# Fitting a nanobody to a bacterial VOC family protein

How does a binder grip a surface that is greasy and polar at once? This site on a bacterial VOC family protein centres on a loop that mixes hydrophobic side chains with exposed backbone, flanked by charged residues. Covering the hydrophobic parts is generally favourable, but backbone groups that lose contact with water need new hydrogen-bond partners.

Target sequence: MKRNLQYEFHHFGIPLQDGRCEGTFSEKAGMLTSDNPGKFKVQWHRFTDDSPLHPLLKTVPHVAFKVDNLSAAIRDEDIILGPYEPIDDYFVAVINDAGVPIELIQTTLTDEELWERARTGKGSLYRK

Starting nanobody: EVQLVESGGGLVQAGGSLRLSCVASGITLAGSFTAWYRQPPGNERDWVATIFRSGASYADSVKGRFTVSRDNAKNTLYLQMNSLEPEDTATYYCWDQLSKIWGQGTLVTVSS

Predicted starting complex, target first:
Amino acid sequence: MKRNLQYEFHHFGIPLQDGRCEGTFSEKAGMLTSDNPGKFKVQWHRFTDDSPLHPLLKTVPHVAFKVDNLSAAIRDEDIILGPYEPIDDYFVAVINDAGVPIELIQTTLTDEELWERARTGKGSLYRK
Amino acid sequence: EVQLVESGGGLVQAGGSLRLSCVASGITLAGSFTAWYRQPPGNERDWVATIFRSGASYADSVKGRFTVSRDNAKNTLYLQMNSLEPEDTATYYCWDQLSKIWGQGTLVTVSS
């Protein structure tokens, strides 16, 4: 590879089959996402029965990394979601790495800016 | 058999417009993530735009100039390209997440 990509850990995402539905709901994805509530970077996701998302996203925990160049990071990968801009100025794709969903994020937003935009519905994932 | 066929490419002057089409057969595009990518001459393929249900997302380089849409009755994905720049010169491909199939591409050349 002529370019050395850097991957910075961002969070884990855990799909839950049952339980409380707290957090931000996306009708488009059929998915509820809980905020990161503590010092460990973990999000929880719940899915509606009619969620159109790839089965791996709904059944297997994913790990998310920030990358400098999303287009480069997804080349020759098995893309199962995106690329898309779920929150304004925050670009995401998910790949399947040997049965593990890996979320790749390109953004200049801080975590605080990200959560503020998610709470106020600033993004394609949350716009009706 | 699943096929995606792009058309609508051609030579256009800077500032001009083109509309690309991607006709799908063997698969229904509604409900899938479908996307446009482009490969500039001698370069890697880059993401351009994605449509998923009613939502659309765009790479920063084309935001405000390009519009992706889908006609479910015709099973066709569109890319409306306005205010074209020489840097938009590339072969444009459509891609479907469900089938993981690429089209053969349509060449867009933007002259200054």

All structures and outcomes here are computed rather than measured, so real binding may differ. Residues are numbered sequentially along each chain, without an antibody numbering scheme.

The starting nanobody meets the target loop from Ile79 to Glu85 with its framework and all three binding loops (CDRs). It serves as the initial running best, the design from which each variant is made and against which it is judged.

## 1. S54N

This CDR2 substitution is predicted to be tolerated, with binding essentially unchanged. Serine and asparagine both merely graze target Lys28, so there seems little to gain or lose. The running best keeps Ser54.

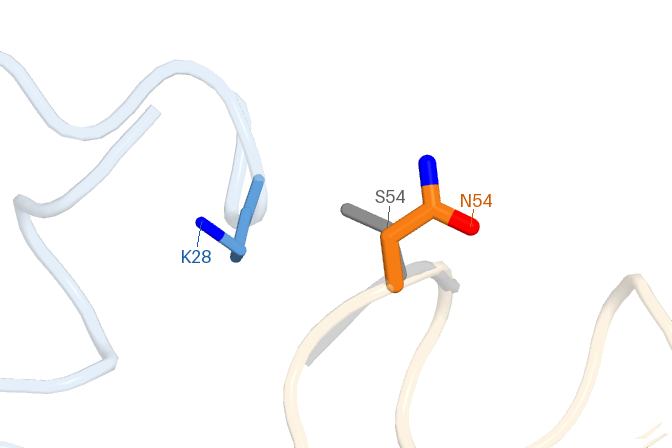
S54N beside target Lys28, with the old side chain in gray, the new one in orange and the target in blue. Each close-up shows one of several predicted models, with close polar atoms joined by dashes; the discussion ignores those that don't recur across predictions.

## 2. R53K and S57K

With two lysines in CDR2, computed binding goes down. Binder Arg53 hydrogen-bonds to the backbone of target Lys28 and rests on Pro52, whereas Lys53 only brushes target Asp50. Binder Ser57 lies against target Tyr84 and Glu85, bonding to the latter's backbone. In the variant, the nanobody docks differently and Lys57 meets target Gln17 and Gly19, apparently a poor trade.

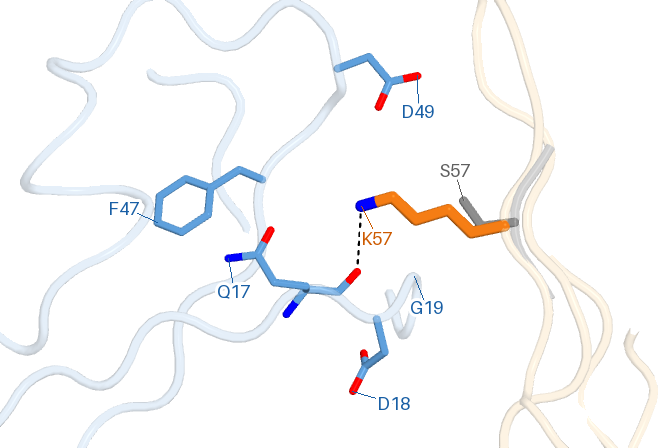
S57K near target Gln17, Asp18 and Gly19, with the old binder laid onto the new pose.

## 3. R53L, S57E and Y58H

These CDR2 substitutions are predicted to impair binding severely, and no reliable docking emerges. Leucine cannot make arginine's side-chain hydrogen bonds, and binder Glu57 would sit beside target Glu85, where like charges may repel. Binder Tyr58 only skims target Glu85 and Phe91 to begin with, though its replacement could also contribute.

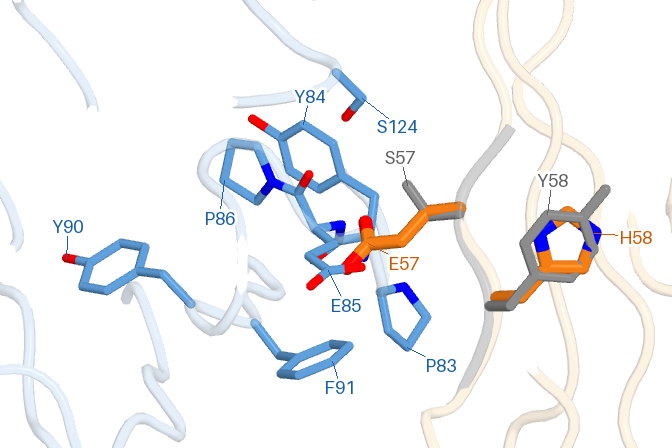
S57E and Y58H laid onto the earlier pose, near target Tyr84, Glu85 and Phe91.

## 4. G31Y, F52V and G55D

The modelled interaction gets weaker with this set, and the binder's placement becomes uncertain. In CDR2, valine probably cannot fill the space that Phe52 occupies against target Lys28 and Pro52. Binder Gly31 in CDR1 and Gly55 in CDR2 hardly reach the target, but replacing them could restrict their loops. The effects cannot be separated.

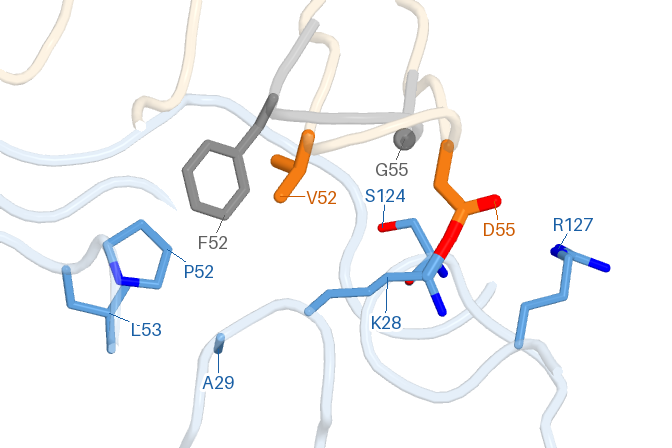
G55D and F52V near target Lys28, Pro52 and Arg127.

## 5. F52P, S54D and K100Q

Together, these substitutions are predicted to be highly damaging, leaving no trustworthy arrangement of the complex. The binder loses the Phe52 ring and gains an acid at the peripheral position 54. It also gives up Lys100 in CDR3, which forms a salt bridge with target Asp78 and bonds to the backbone of Ile79.

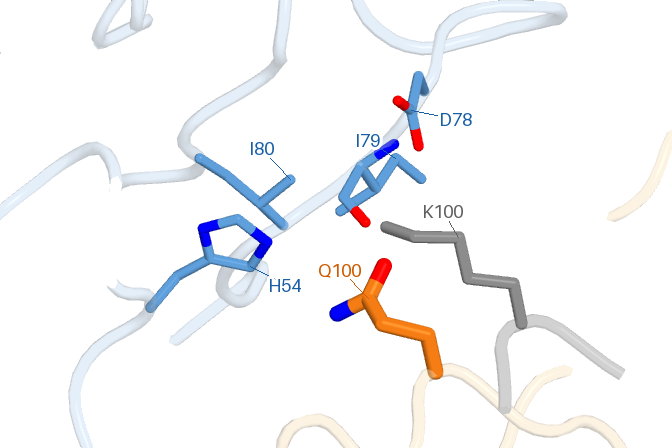
K100Q beside target His54, Asp78, Ile79 and Ile80.

## 6. F33Y

Adding a hydroxyl to this CDR1 ring is predicted to destabilize the complex. Binder Phe33 nestles against target Leu81, Gly82 and Tyr84, while tyrosine retains only Gly82. Framework Asp60 also loses touch with target Phe91. A polar tip may be hard to accommodate in this largely hydrophobic patch.

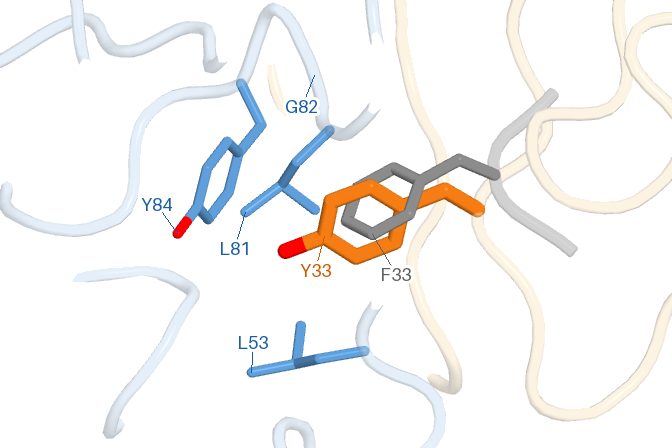
F33Y among target Leu53, Leu81, Gly82 and Tyr84.

## 7. F52P

Computed binding goes down sharply with this substitution alone, and the nanobody has no dependable placement. Proline removes the ring that covers target Lys28 and Pro52, and it may distort CDR2 as well. This change could be enough to account for variant 5.

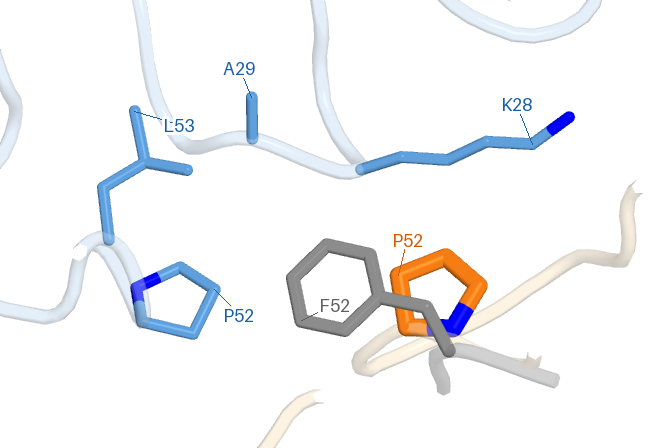
F52P facing target Lys28, Ala29, Pro52 and Leu53.

## 8. T50E

Glutamate at this CDR2 position makes the modelled interaction much weaker. Binder Thr50 hydrogen-bonds to the backbone of target Pro83. The variant's contacts are uncertain, but a longer, charged side chain that cannot donate a hydrogen bond seems a poor partner for a backbone carbonyl.

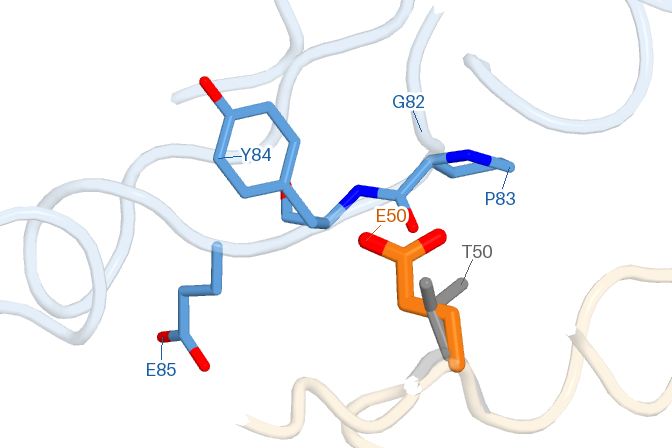
T50E laid onto the earlier pose, beside target Gly82, Pro83, Tyr84 and Glu85.

## 9. G31E, S57Y and Q97L

This combination, spanning all three CDRs, is predicted to impair binding greatly. No clear docking remains to inspect. Tyrosine may be too bulky for the place of binder Ser57, and leucine lacks the amide of Gln97, a residue that bonds to the backbone of target Ile80. The role of the new charge at binder position 31 is unclear.

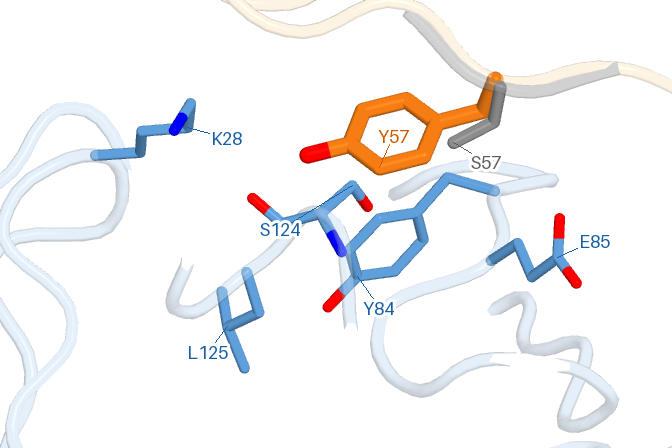
S57Y laid onto the earlier pose, near target Lys28, Tyr84 and Glu85.

## 10. T50A

Trimming binder Thr50 to alanine is predicted to destabilize the complex strongly, again with no settled placement. Alanine adds neither bulk nor charge, so those cannot explain both results at this position. What alanine and glutamate share is the missing hydroxyl, which suggests that the bond to target Pro83 matters.

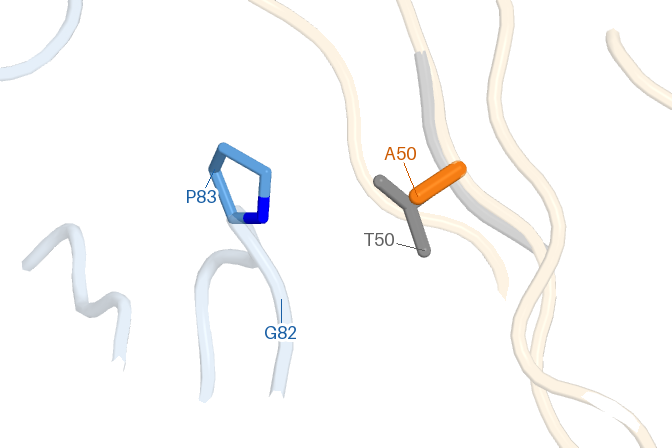
T50A laid onto the earlier pose, next to target Gly82 and Pro83.

## 11. G55N and S57D

Computed binding falls steeply with this CDR2 pair, and the docking is unresolved. As in variant 3, an acid at binder position 57 may be repelled by target Glu85. Asparagine replacing the flexible Gly55, near target Lys28, could share the blame.

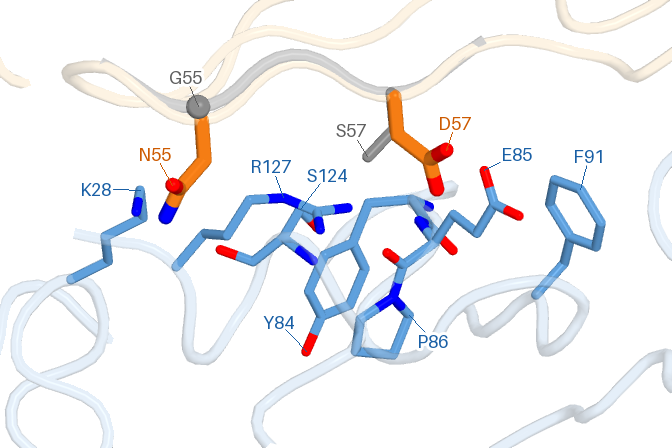
S57D and G55N laid onto the earlier pose, near target Lys28, Tyr84, Glu85 and Arg127.

## 12. W95M

This CDR3 substitution is predicted to be damaging. Binder Trp95 leans on target Ile79, while the slimmer methionine finds no lasting contact, and framework Arg45 loses its backbone bond to target Arg75. New contacts from binder Thr50 to target Tyr84 and from binder Gln97 to target Gly82 apparently do not compensate. The starting design is still the running best.

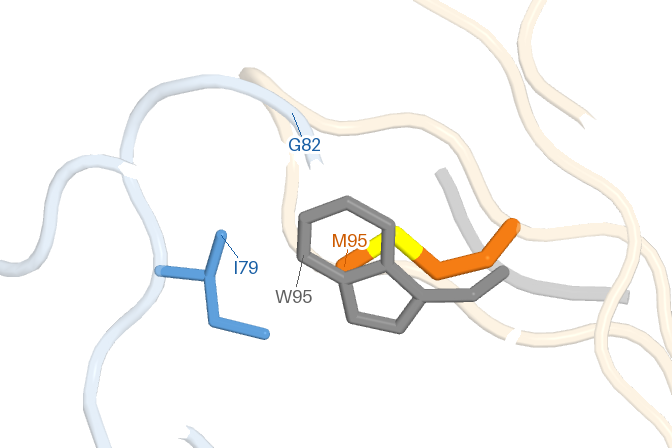
W95M beside target Ile79 and Gly82.

## 13. F33W and G55E

This pair is predicted to improve binding. Binder Trp33 keeps the contacts with target Leu81, Gly82 and Tyr84, while Glu55 forms salt bridges with target Lys28 and Arg127 that glycine cannot offer. The framework gains contacts with target Ser71 and Ile74, although binder Gln97 loses its bond to target Ile80.

Charge pairing is an appealing explanation, but neither substitution is tested alone, and the shorter Asp55 does not rescue variant 4. Both substitutions enter the running best.

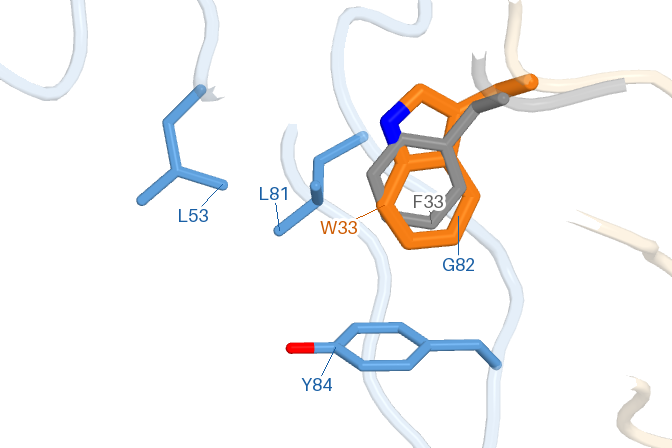
F33W among target Leu53, Leu81, Gly82 and Tyr84.

## 14. G31N, S57T and K100Q

The modelled interaction gets stronger with these three substitutions, and all are carried forward. Binder Thr57 preserves serine's contacts and, with an extra methyl group, also reaches target Phe91. Binder Gln100 trades the salt bridge to target Asp78 for packing against His54 and Ile80 and a bond to the Ile80 backbone. Binder Asn31 only grazes target Pro52.

The nanobody also shifts, moving its Trp33 away from target Gly82 and onto Pro52 and Leu53, so the gain may be spread across the interface.

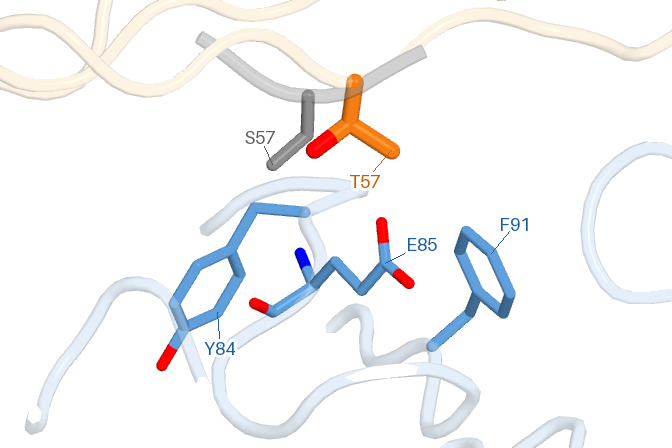
S57T against target Tyr84, Glu85 and Phe91.

## 15. W33F, R53G and L98R

These substitutions are predicted to impair binding, so the running best stands. The smaller binder Phe33 loses target Ala29, Pro52 and Leu53. Binder Gly53 no longer reaches target Lys28, and Arg98 in CDR3 scarcely meets target Pro52, where leucine sits snugly. Binder Phe52 gains contacts, but Thr57 and Gln100 lose their bonds to the target backbone. Poorer packing at the substituted positions is a plausible cause.

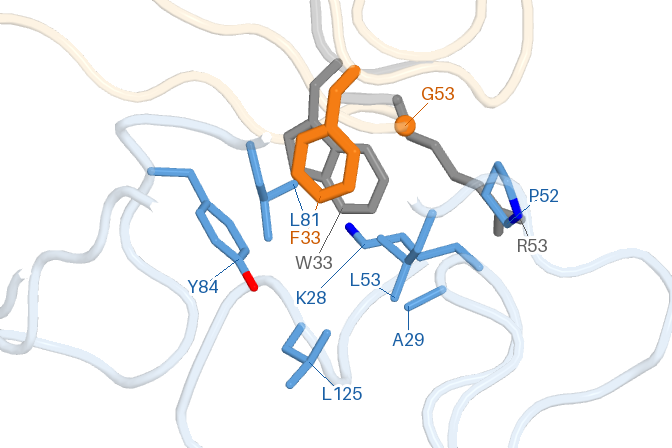
W33F and R53G near target Lys28, Pro52, Leu53, Leu81 and Tyr84.

## 16. T57K and L98D

With these two charges added, computed binding drops a long way, and neither is kept. The docking is too uncertain to read. Lysine may not fit where binder Thr57 meets target Tyr84 and Phe91, even with Glu85 nearby, and aspartate is an unlikely substitute for leucine against target Pro52.

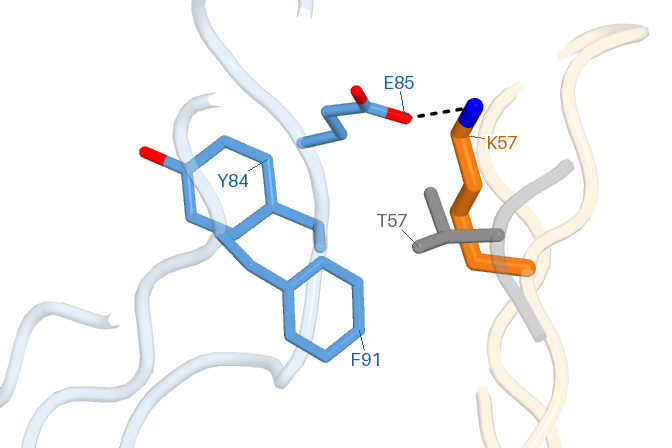
T57K beside target Tyr84, Glu85 and Phe91.

## 17. R53F

Phenylalanine at this CDR2 position is predicted to be advantageous, and it joins the running best. Old and new residues both lie against target Lys28, and binder Trp33 loses target Pro52, so the contacts alone do not explain the gain. Perhaps the ring covers the lysine's hydrocarbon stem without bringing another positive charge close.

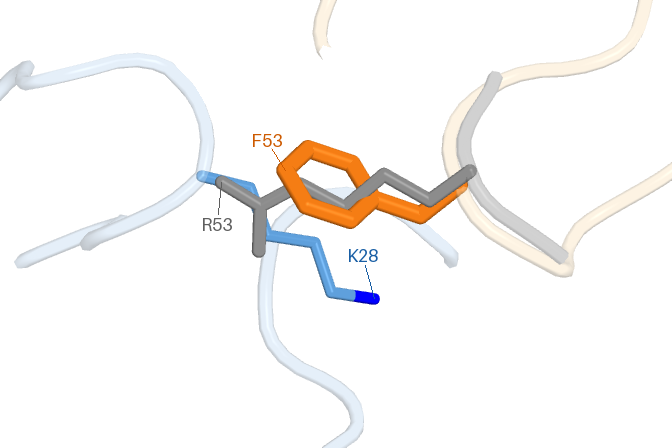
R53F against target Lys28.

## What this target wants from a binder

Variant 17 is the best design overall, with predicted binding far stronger than at the start and a confidently modelled interface. It carries G31N, F33W, R53F, G55E, S57T and K100Q.

Final sequence: EVQLVESGGGLVQAGGSLRLSCVASGITLANSWTAWYRQPPGNERDWVATIFFSEATYADSVKGRFTVSRDNAKNTLYLQMNSLEPEDTATYYCWDQLSQIWGQGTLVTVSS

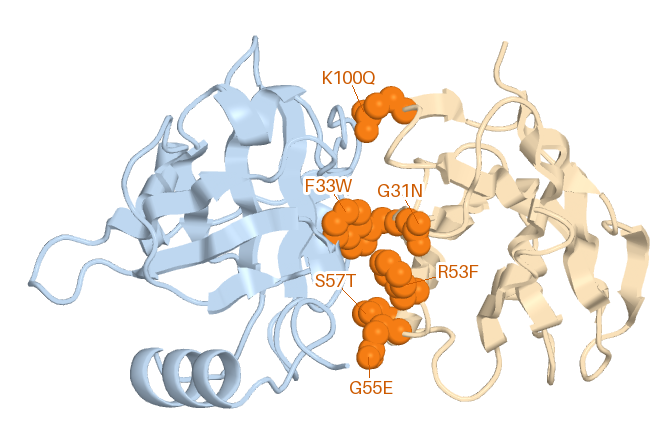
The whole final complex, with the target in pale blue, the binder in pale orange and the side chains that differ from the start as orange spheres.

The predictions favor large hydrophobic side chains across the site. Binder Trp33 covers target Ala29, Leu53, Leu81 and Tyr84, and binder Trp95 spans target Ile79 to Leu81. Binder Phe52 and Phe53 rest on target Lys28, and binder Leu98 on target Pro52.

They also favor neutral polar residues along the target's central loop. Binder Thr50, bonded to the backbone of target Pro83, has the clearest support, while Thr57 and Gln100 are supported only in combination. Acids suit the positive flanks, with binder Glu55 facing target Lys28 and Arg127, and framework Asp46 facing target Arg75.

On the binder, single substitutions argue against losing the hydroxyl at 50, or placing tyrosine at 33, proline at 52 or methionine at 95. Charged or bulky residues at 57 also look best avoided: although none is tested alone, every variant carrying one has weaker predicted binding.